Side-chain requirements for a minibinder against a phage XkdN-like protein

A proline set in a strand, with a valine on either side, is the most distinctive residue of this site on the phage XkdN-like protein from an unclassified Lysinibacillus. It offers a nonpolar surface close to helices rich in acidic and polar side chains. The binder is a 63-residue protein with three helices. All structures and binding outcomes here come from computer models of the interface, and none is measured.

Target sequence: MNDKNLDKEDLLRVEDSIIDGLLRAVESNQTETKKVTISRDGKNLFSFSVNPIPEEKYDQIQDLATKFKDNKAGIKVPVETDHPKMRAMLIYEATIKEDRVRLWDNKDYWKATNVLTGTQLIEKALRAGEKSAVVQIIDDISGYTIEAEDMLKNSSEQEEE

Starting binder sequence: SRDEMEDELHRLLYRFADSPSPEEAEAILDSIDELADDYYKEYDPPYYLWLRRIARRYRRALR

Computed backbone of the complex, before any changes:
Amino acid sequence: MNDKNLDKEDLLRVEDSIIDGLLRAVESNQTETKKVTISRDGKNLFSFSVNPIPEEKYDQIQDLATKFKDNKAGIKVPVETDHPKMRAMLIYEATIKEDRVRLWDNKDYWKATNVLTGTQLIEKALRAGEKSAVVQIIDDISGYTIEAEDMLKNSSEQEEE
Amino acid sequence: SRDEMEDELHRLLYRFADSPSPEEAEAILDSIDELADDYYKEYDPPYYLWLRRIARRYRRALR
């Protein structure tokens, strides 16, 4: 390839390929779905599908599961987080609407388990390890990676120096 | 253990809420970052990321 004078058609193809990749990324964020099956003692009990959760929604859910205390400077400090409740809320939010209606918001199941919300049903229906495993799936499809945060932490430290 | 990590984090956050001096506040935030890196990064990655963002926001507010 002549790097002094790239053909206009080659440059346009590269730009079109990048735009196509961007559009595919946007589409996958909107339609990426993962099916989860809860199994115990070698038997499948039920299944539901989850979507990615955007960062803003994670923050909202974490805030709702968190007790805040104001300090004297007016800063709200997140002093206690109810992690079981937070995980159940994340699972509820990530569950596709059809499966929320069928499972988590099913009033017959609420009556049978003596709960008042879909989140409470999740807390009763799933074991701690199952909730953690489902949340890990949600994290993976939502793009929360330790490598990405490590890059951000290193960049911030460099900027502060 | 997880319980010990959560107890230590709660102590640090309550201490930060008790309006420490700027130097003590920075030390508490450093301890929160260390606890996040050493424990929550593996045990609860979204909570780890949330803590990291909160600590950065508080450092900016202290400036």

In the starting model, binder L13, W50 and I54 surround that proline, target P78. The binder's first helix lies along the target's strands, while its third also reaches the target's helices. Substitutions always refer to the binder. Each variant is built on, and compared with, the reference, meaning the best design up to that point.

(1) The predicted effect of H10K/A17N/Y47S is a large reduction in target engagement, and no reliable arrangement of the complex emerges. In the reference, H10 rests against target E80, A17 against K69 and V77, and Y47 against T81, H83 and M86. Losing rings and adding polarity beside a valine could both be costly, but their effects cannot be separated.

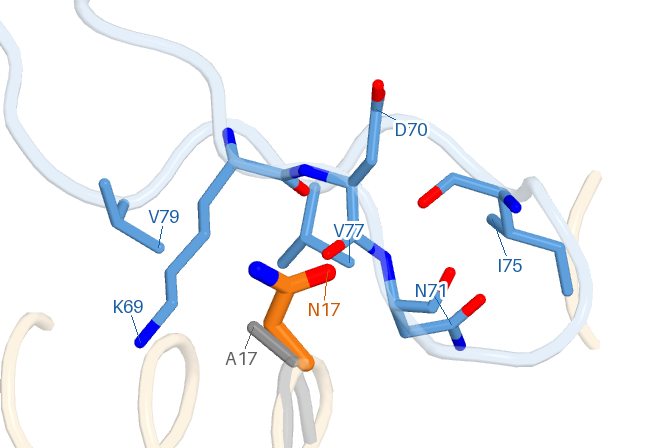
A17N overlaid on the reference pose, with the old side chain gray, the new one orange, and target residues including K69, N71 and V77 blue. Only one of the repeated predictions is pictured each time, with dashes for its possible hydrogen bonds; the text follows the consensus of the predictions, so the two can differ.

(2) The S19W/Y47H variant shows far poorer predicted binding, with its placement uncertain. Tryptophan puts a bulky ring where S19 hydrogen-bonds to the backbone of target K72, and histidine shortens the side chain facing target T81, H83 and M86. Either change could be responsible.

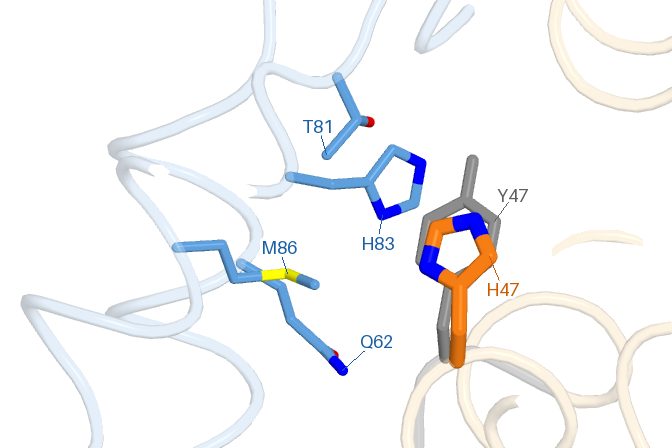
Y47H overlaid on the reference pose, near target Q62, T81, H83 and M86.

(3) Should D44L be adopted, the target is expected to be held much more weakly. D44 only grazes target H83, M86 and R87, so its contacts do not explain why the model can no longer place the binder. Aspartate often caps the start of a helix, and this one may do so for helix 3, which begins at the next residue.

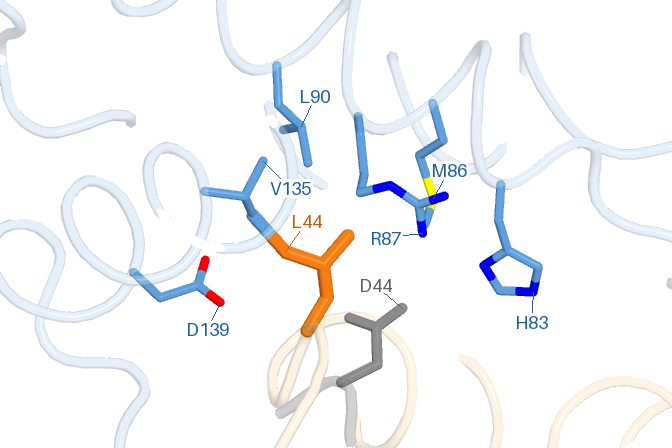
D44L near target H83, M86, R87 and D139.

(4) The model estimates that A17L/R53G boosts binding. Leucine keeps the alanine's contacts with target K69 and V77 and extends to N71 and V79, plausibly covering more nonpolar strand surface. Glycine gives up the salt bridges from R53 to target E55 and D59. Elsewhere, binder W50 gains a hydrogen bond to target D63, while binder Y14 loses its hold on E80. Neither substitution can be credited alone, and both enter the reference.

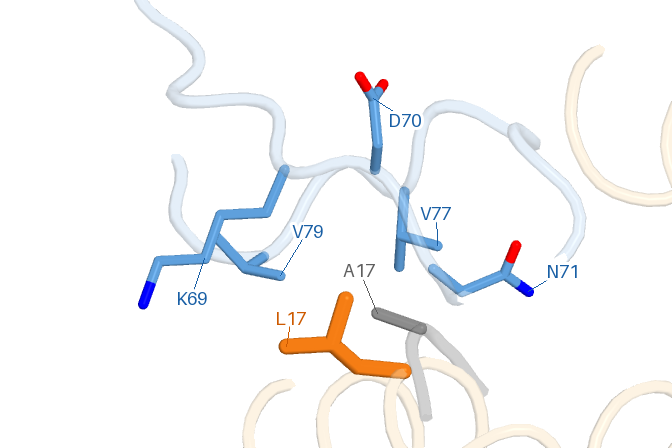
A17L beside target K69, N71, V77 and V79.

(5) What Y47F produces in the model is much weaker binding. Phenylalanine still lies against target T81, H83 and M86, but it lacks the hydroxyl, and the hydrogen bond that Y47 makes to T81 in the current reference disappears. The result suggests that this position needs a polar group able to reach T81.

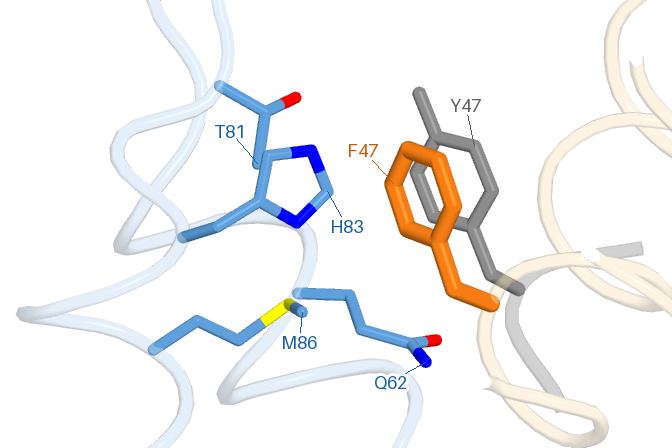
Y47F among target Q62, T81, H83 and M86.

(6) If the binder takes on P46I, its engagement is predicted to be severely impaired, leaving no dependable model of the complex. P46 nestles against target Y58, D139 and Y144, and its backbone hydrogen-bonds to Q62. Proline suits the first turn of a helix, and its compact, rigid ring may be what keeps these contacts aligned.

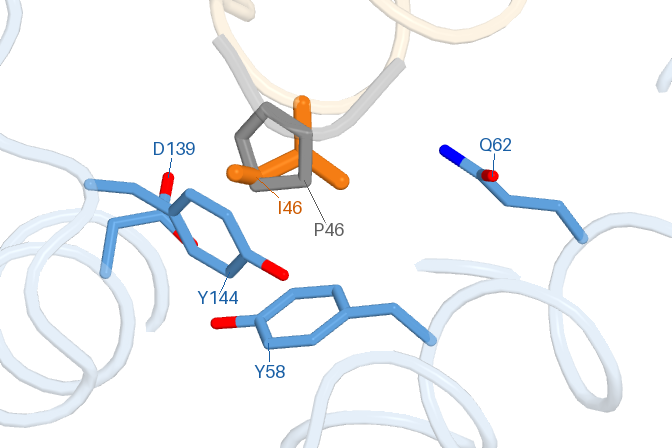
P46I with target Y58, Q62, D139 and Y144.

(7) For E6Y/P45V/P46S, the computed effect is a steep fall in engagement, and the binder's position is unresolved. In the reference, E6 touches target H83, and both prolines touch Y144. Replacing the pair may loosen the start of helix 3, although the tyrosine could also contribute.

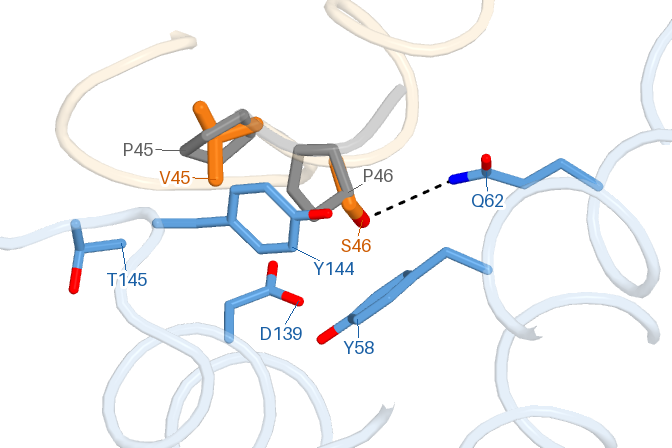
P46S and P45V near target Y58, Q62, D139 and Y144.

(8) The D44E variant shows poorer predicted binding. D44 lies close to the like charge of target D139, whereas glutamate forms a hydrogen bond to H83 and a salt bridge with R87. Binder Y58, however, loses contact with target K76 and P78. The longer side chain may gain its partners at the expense of helix 3's seating.

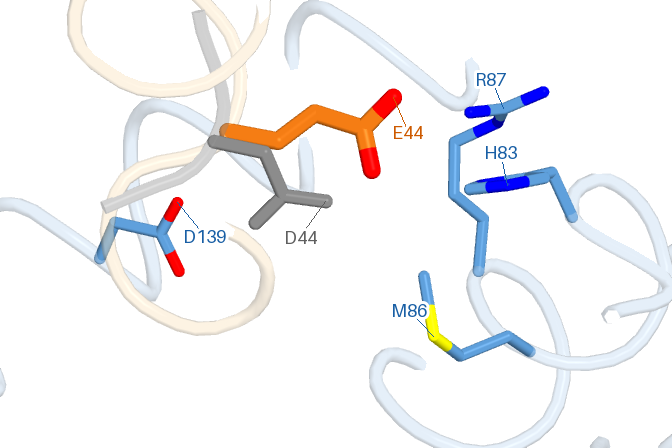
D44E near target H83, M86, R87 and D139.

(9) With D44H, the target is expected to be held more weakly. Histidine replaces the charge repulsion with a hydrogen bond to target D139, and binder Y58 gains contact with V77, but the backbone bond from binder P46 to target Q62 is lost. As with leucine and glutamate, the inference is that aspartate's structural role matters more than its direct contacts.

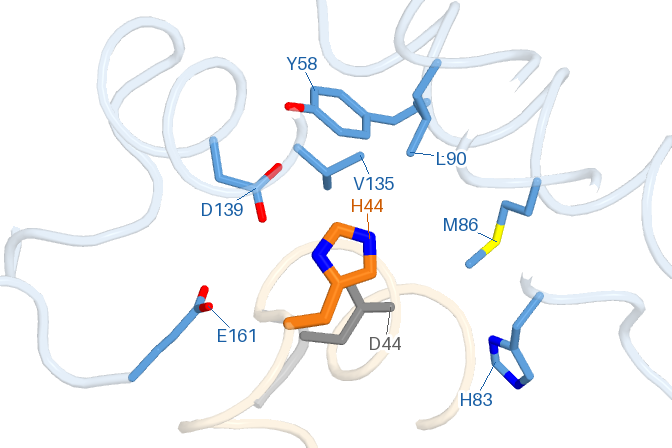
D44H near target H83, M86 and D139.

(10) The model estimates that E6D/L13H/I54M greatly diminishes binding, and it finds no convincing pose. In the reference, L13 covers target V77 and P78, I54 also meets P78, and E6 touches H83. A polar histidine seems poorly suited to that nonpolar patch, but it is not tested apart from the other substitutions.

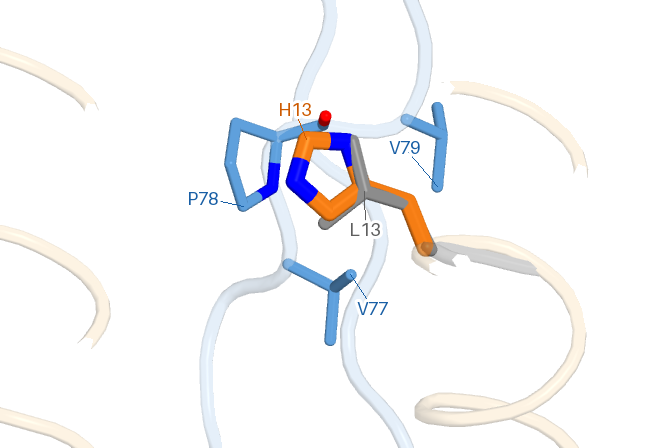
L13H overlaid on the reference pose, facing target V77, P78 and V79.

(11) What H10F yields is tighter predicted binding. Histidine's hydrogen bond to the backbone of target V79 gives way to a phenyl ring spread across P78, V79, E80 and T81. Binder E6 also gains a hydrogen bond to target H83, although binder L13 slips off V77. Broad nonpolar coverage appears to be worth more here than the polar bond, and H10F joins the reference.

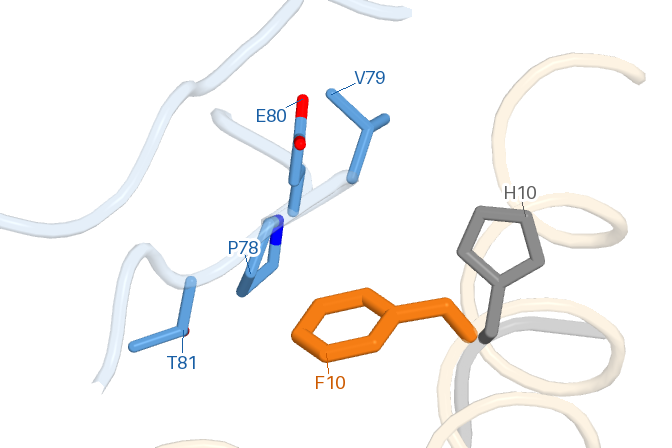
H10F against target P78, V79, E80 and T81.

(12) If the binder takes on D44A/P46M/R56A, its engagement is predicted to be badly impaired. Methionine keeps the proline's contacts with target Y58 and Y144 but loses D139 and the backbone bond to Q62. Neither alanine makes a lasting target contact, and R56 has none in the reference. Disturbance at the start of helix 3 is again a plausible cause.

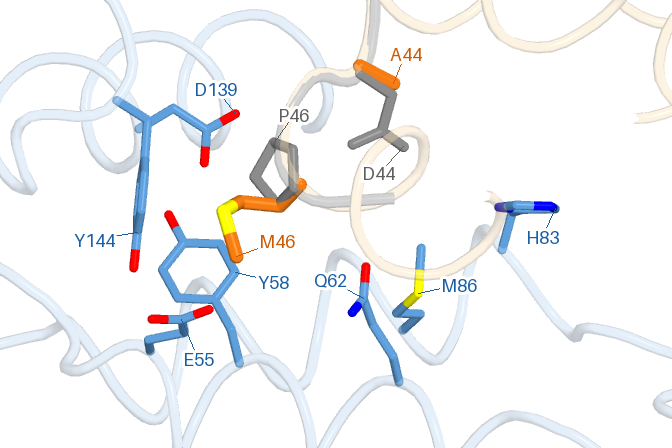
P46M and D44A near target Y58, Q62, D139 and Y144.

(13) The predicted effect of E6Y/W50T is a sharp drop in engagement, with no trustworthy binding geometry. W50 spans target Q62, T66, F68 and P78 and hydrogen-bonds to D63, an area threonine is too small to cover. E6Y also replaces a hydrogen-bonding partner of target H83, so the tryptophan's share remains uncertain.

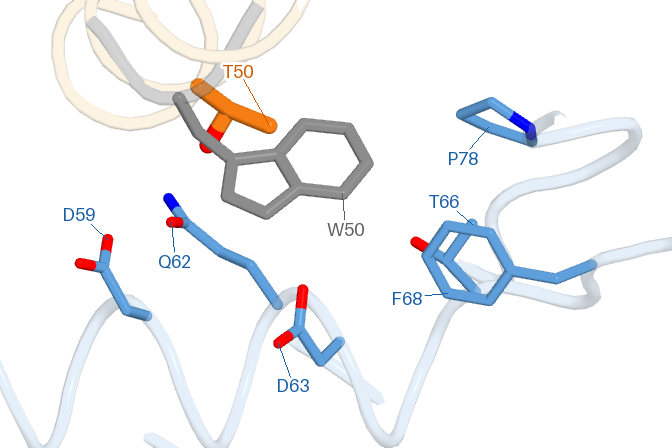
W50T overlaid on the reference pose, among target Q62, D63, T66, F68 and P78.

(14) The L13F/Y47R/Y58H variant shows better predicted binding. F13 covers target V77 as well as P78. R47 gives up target M86 but keeps contact with H83 and the hydrogen bond to T81, and adds a bond to Q62, consistent with a need for a long, polar-tipped side chain. H58 retains the tyrosine's contact with target I75 and its bond to the K76 backbone, and also touches V77. The gain belongs to the set, and all three are carried forward.

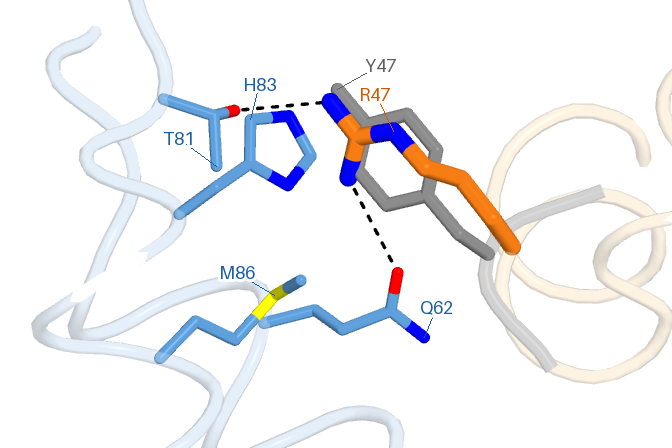
Y47R among target Q62, T81, H83 and M86.

(15) Should L17R/K41R/P46M be adopted, the target is expected to be held more weakly. R17 still touches target V77 and V79 but brings a positive charge close to K69. M46 keeps the backbone bond to target Q62 while losing Y144, and neither residue at position 41 engages the target consistently. Binder S19 also loses its bond to the target K72 backbone.

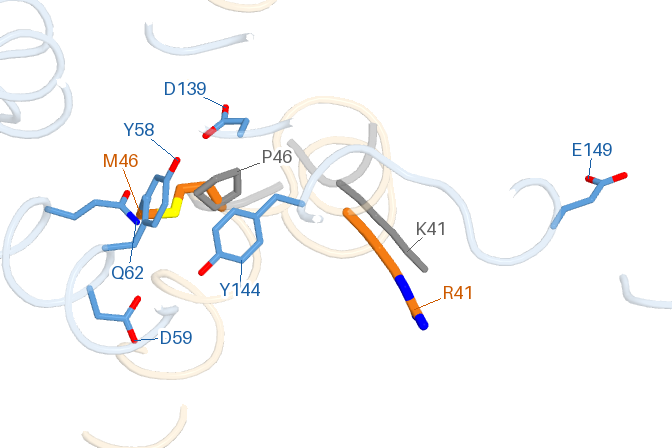
P46M and K41R, with target Y58, Q62, Y144 and E149.

(16) The model estimates that L17R/P46M diminishes binding, so the preceding loss does not require K41R. Here M46 keeps target Y58, Y144 and Q62 and reaches E55, while R17 touches N71 and V77 but leaves K69 and V79. Binder F16 and S19 lose their hydrogen bonds to target N71 and K72, suggesting that the end of helix 1 is unsettled.

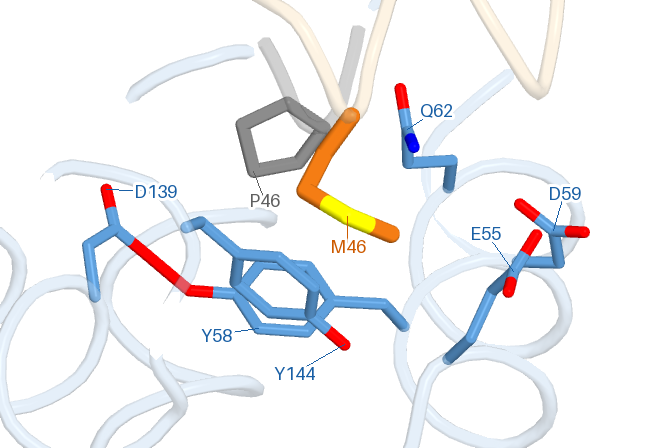
P46M near target E55, Y58, Q62 and Y144.

(17) What K41R produces in the model is essentially unaltered binding. Neither lysine nor arginine makes a persistent target contact from this helix 2 position, and the exchange preserves the charge. Binder H58 loses contact with target V77 at no evident cost. The reference keeps its lysine.

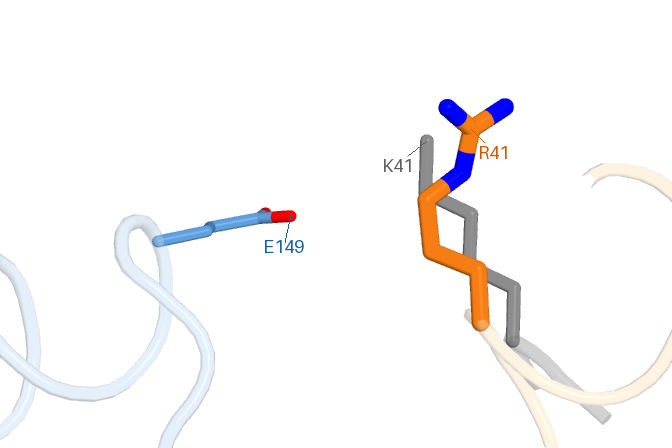
K41R shown with target E149.

(18) If the binder takes on F13Q/S19G/P45E, its engagement is predicted to be greatly impaired, and its location becomes doubtful. The substitutions remove the ring covering target V77 and P78, the serine bonded to the K72 backbone, and the proline against Y144. As with histidine earlier, a polar residue at position 13 accompanies a large loss without being isolated as its cause.

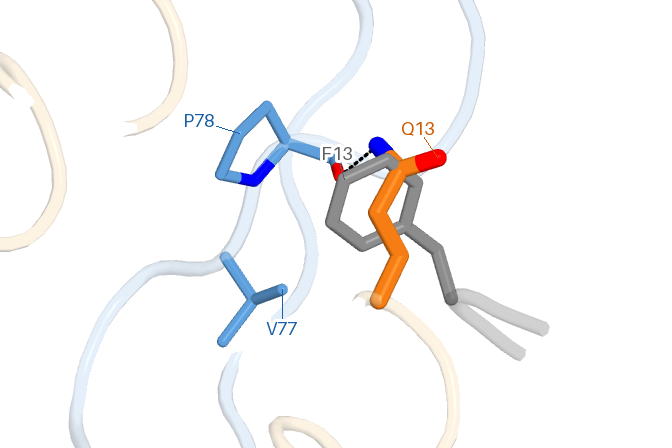
F13Q facing target V77 and P78.

(19) For L17R alone, the computed effect is a large reduction in engagement, with no settled pose. Leucine lies against target K69, V77 and V79, where a positive side chain probably suits neither the lysine nor the valines. This agrees in direction with both combinations containing L17R, although the contacts do not explain why those fare less badly.

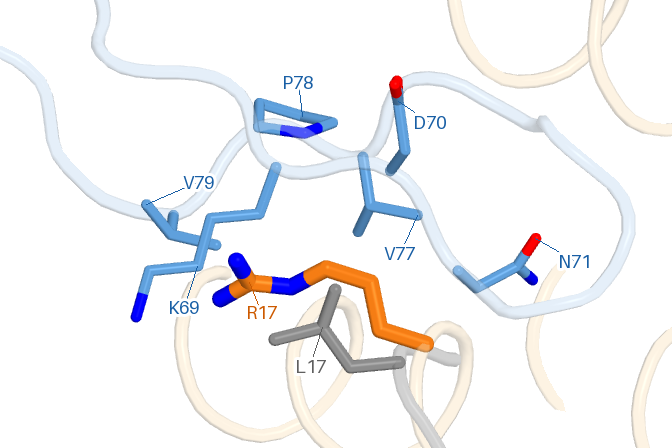
L17R overlaid on the reference pose, near target K69, N71, V77 and V79.

The best design overall is variant 14, which carries H10F/L13F/A17L/Y47R/R53G/Y58H. It is predicted to bind far better than the starting design, and its interface is modelled with confidence.

Final binder sequence: SRDEMEDELFRLFYRFLDSPSPEEAEAILDSIDELADDYYKEYDPPRYLWLRGIARRHRRALR

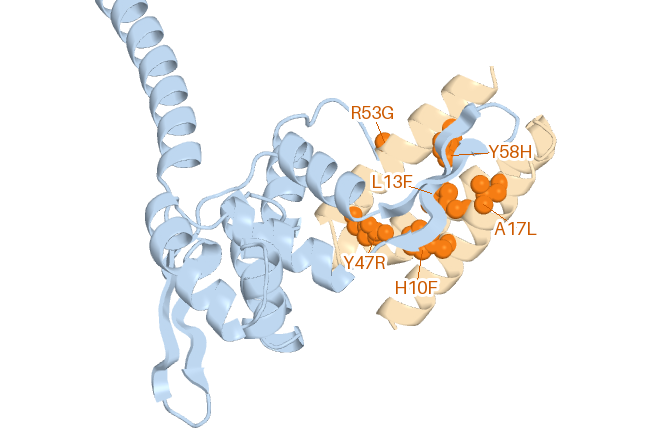
The final complex, with the target pale blue, the binder pale orange and side chains that differ from the start as orange spheres.

The predictions favor a binder that covers the target's V77, P78 and V79 strand with sizeable nonpolar side chains: phenylalanine at binder position 10, phenylalanine or leucine at 13, and leucine at 17. W50 and I54 meet P78 from helix 3, with the tryptophan also bonding to target D63. Position 47 appears to need a long side chain that hydrogen-bonds to target T81, as tyrosine and arginine do, and position 58 accommodates tyrosine or histidine bonded to the K76 backbone. The models also favor keeping D44, P45 and P46 at the start of helix 3, though P45 is changed only in combination.

The clearest changes to avoid are arginine at 17, phenylalanine at 47, isoleucine at 46 and replacement of D44, even by a residue that gains polar contacts. Variants with a polar residue at 13 or a small one at 50 also fare poorly, on less direct evidence. Position 41 tolerates either lysine or arginine, and the salt bridges of R53 appear dispensable, at least alongside A17L.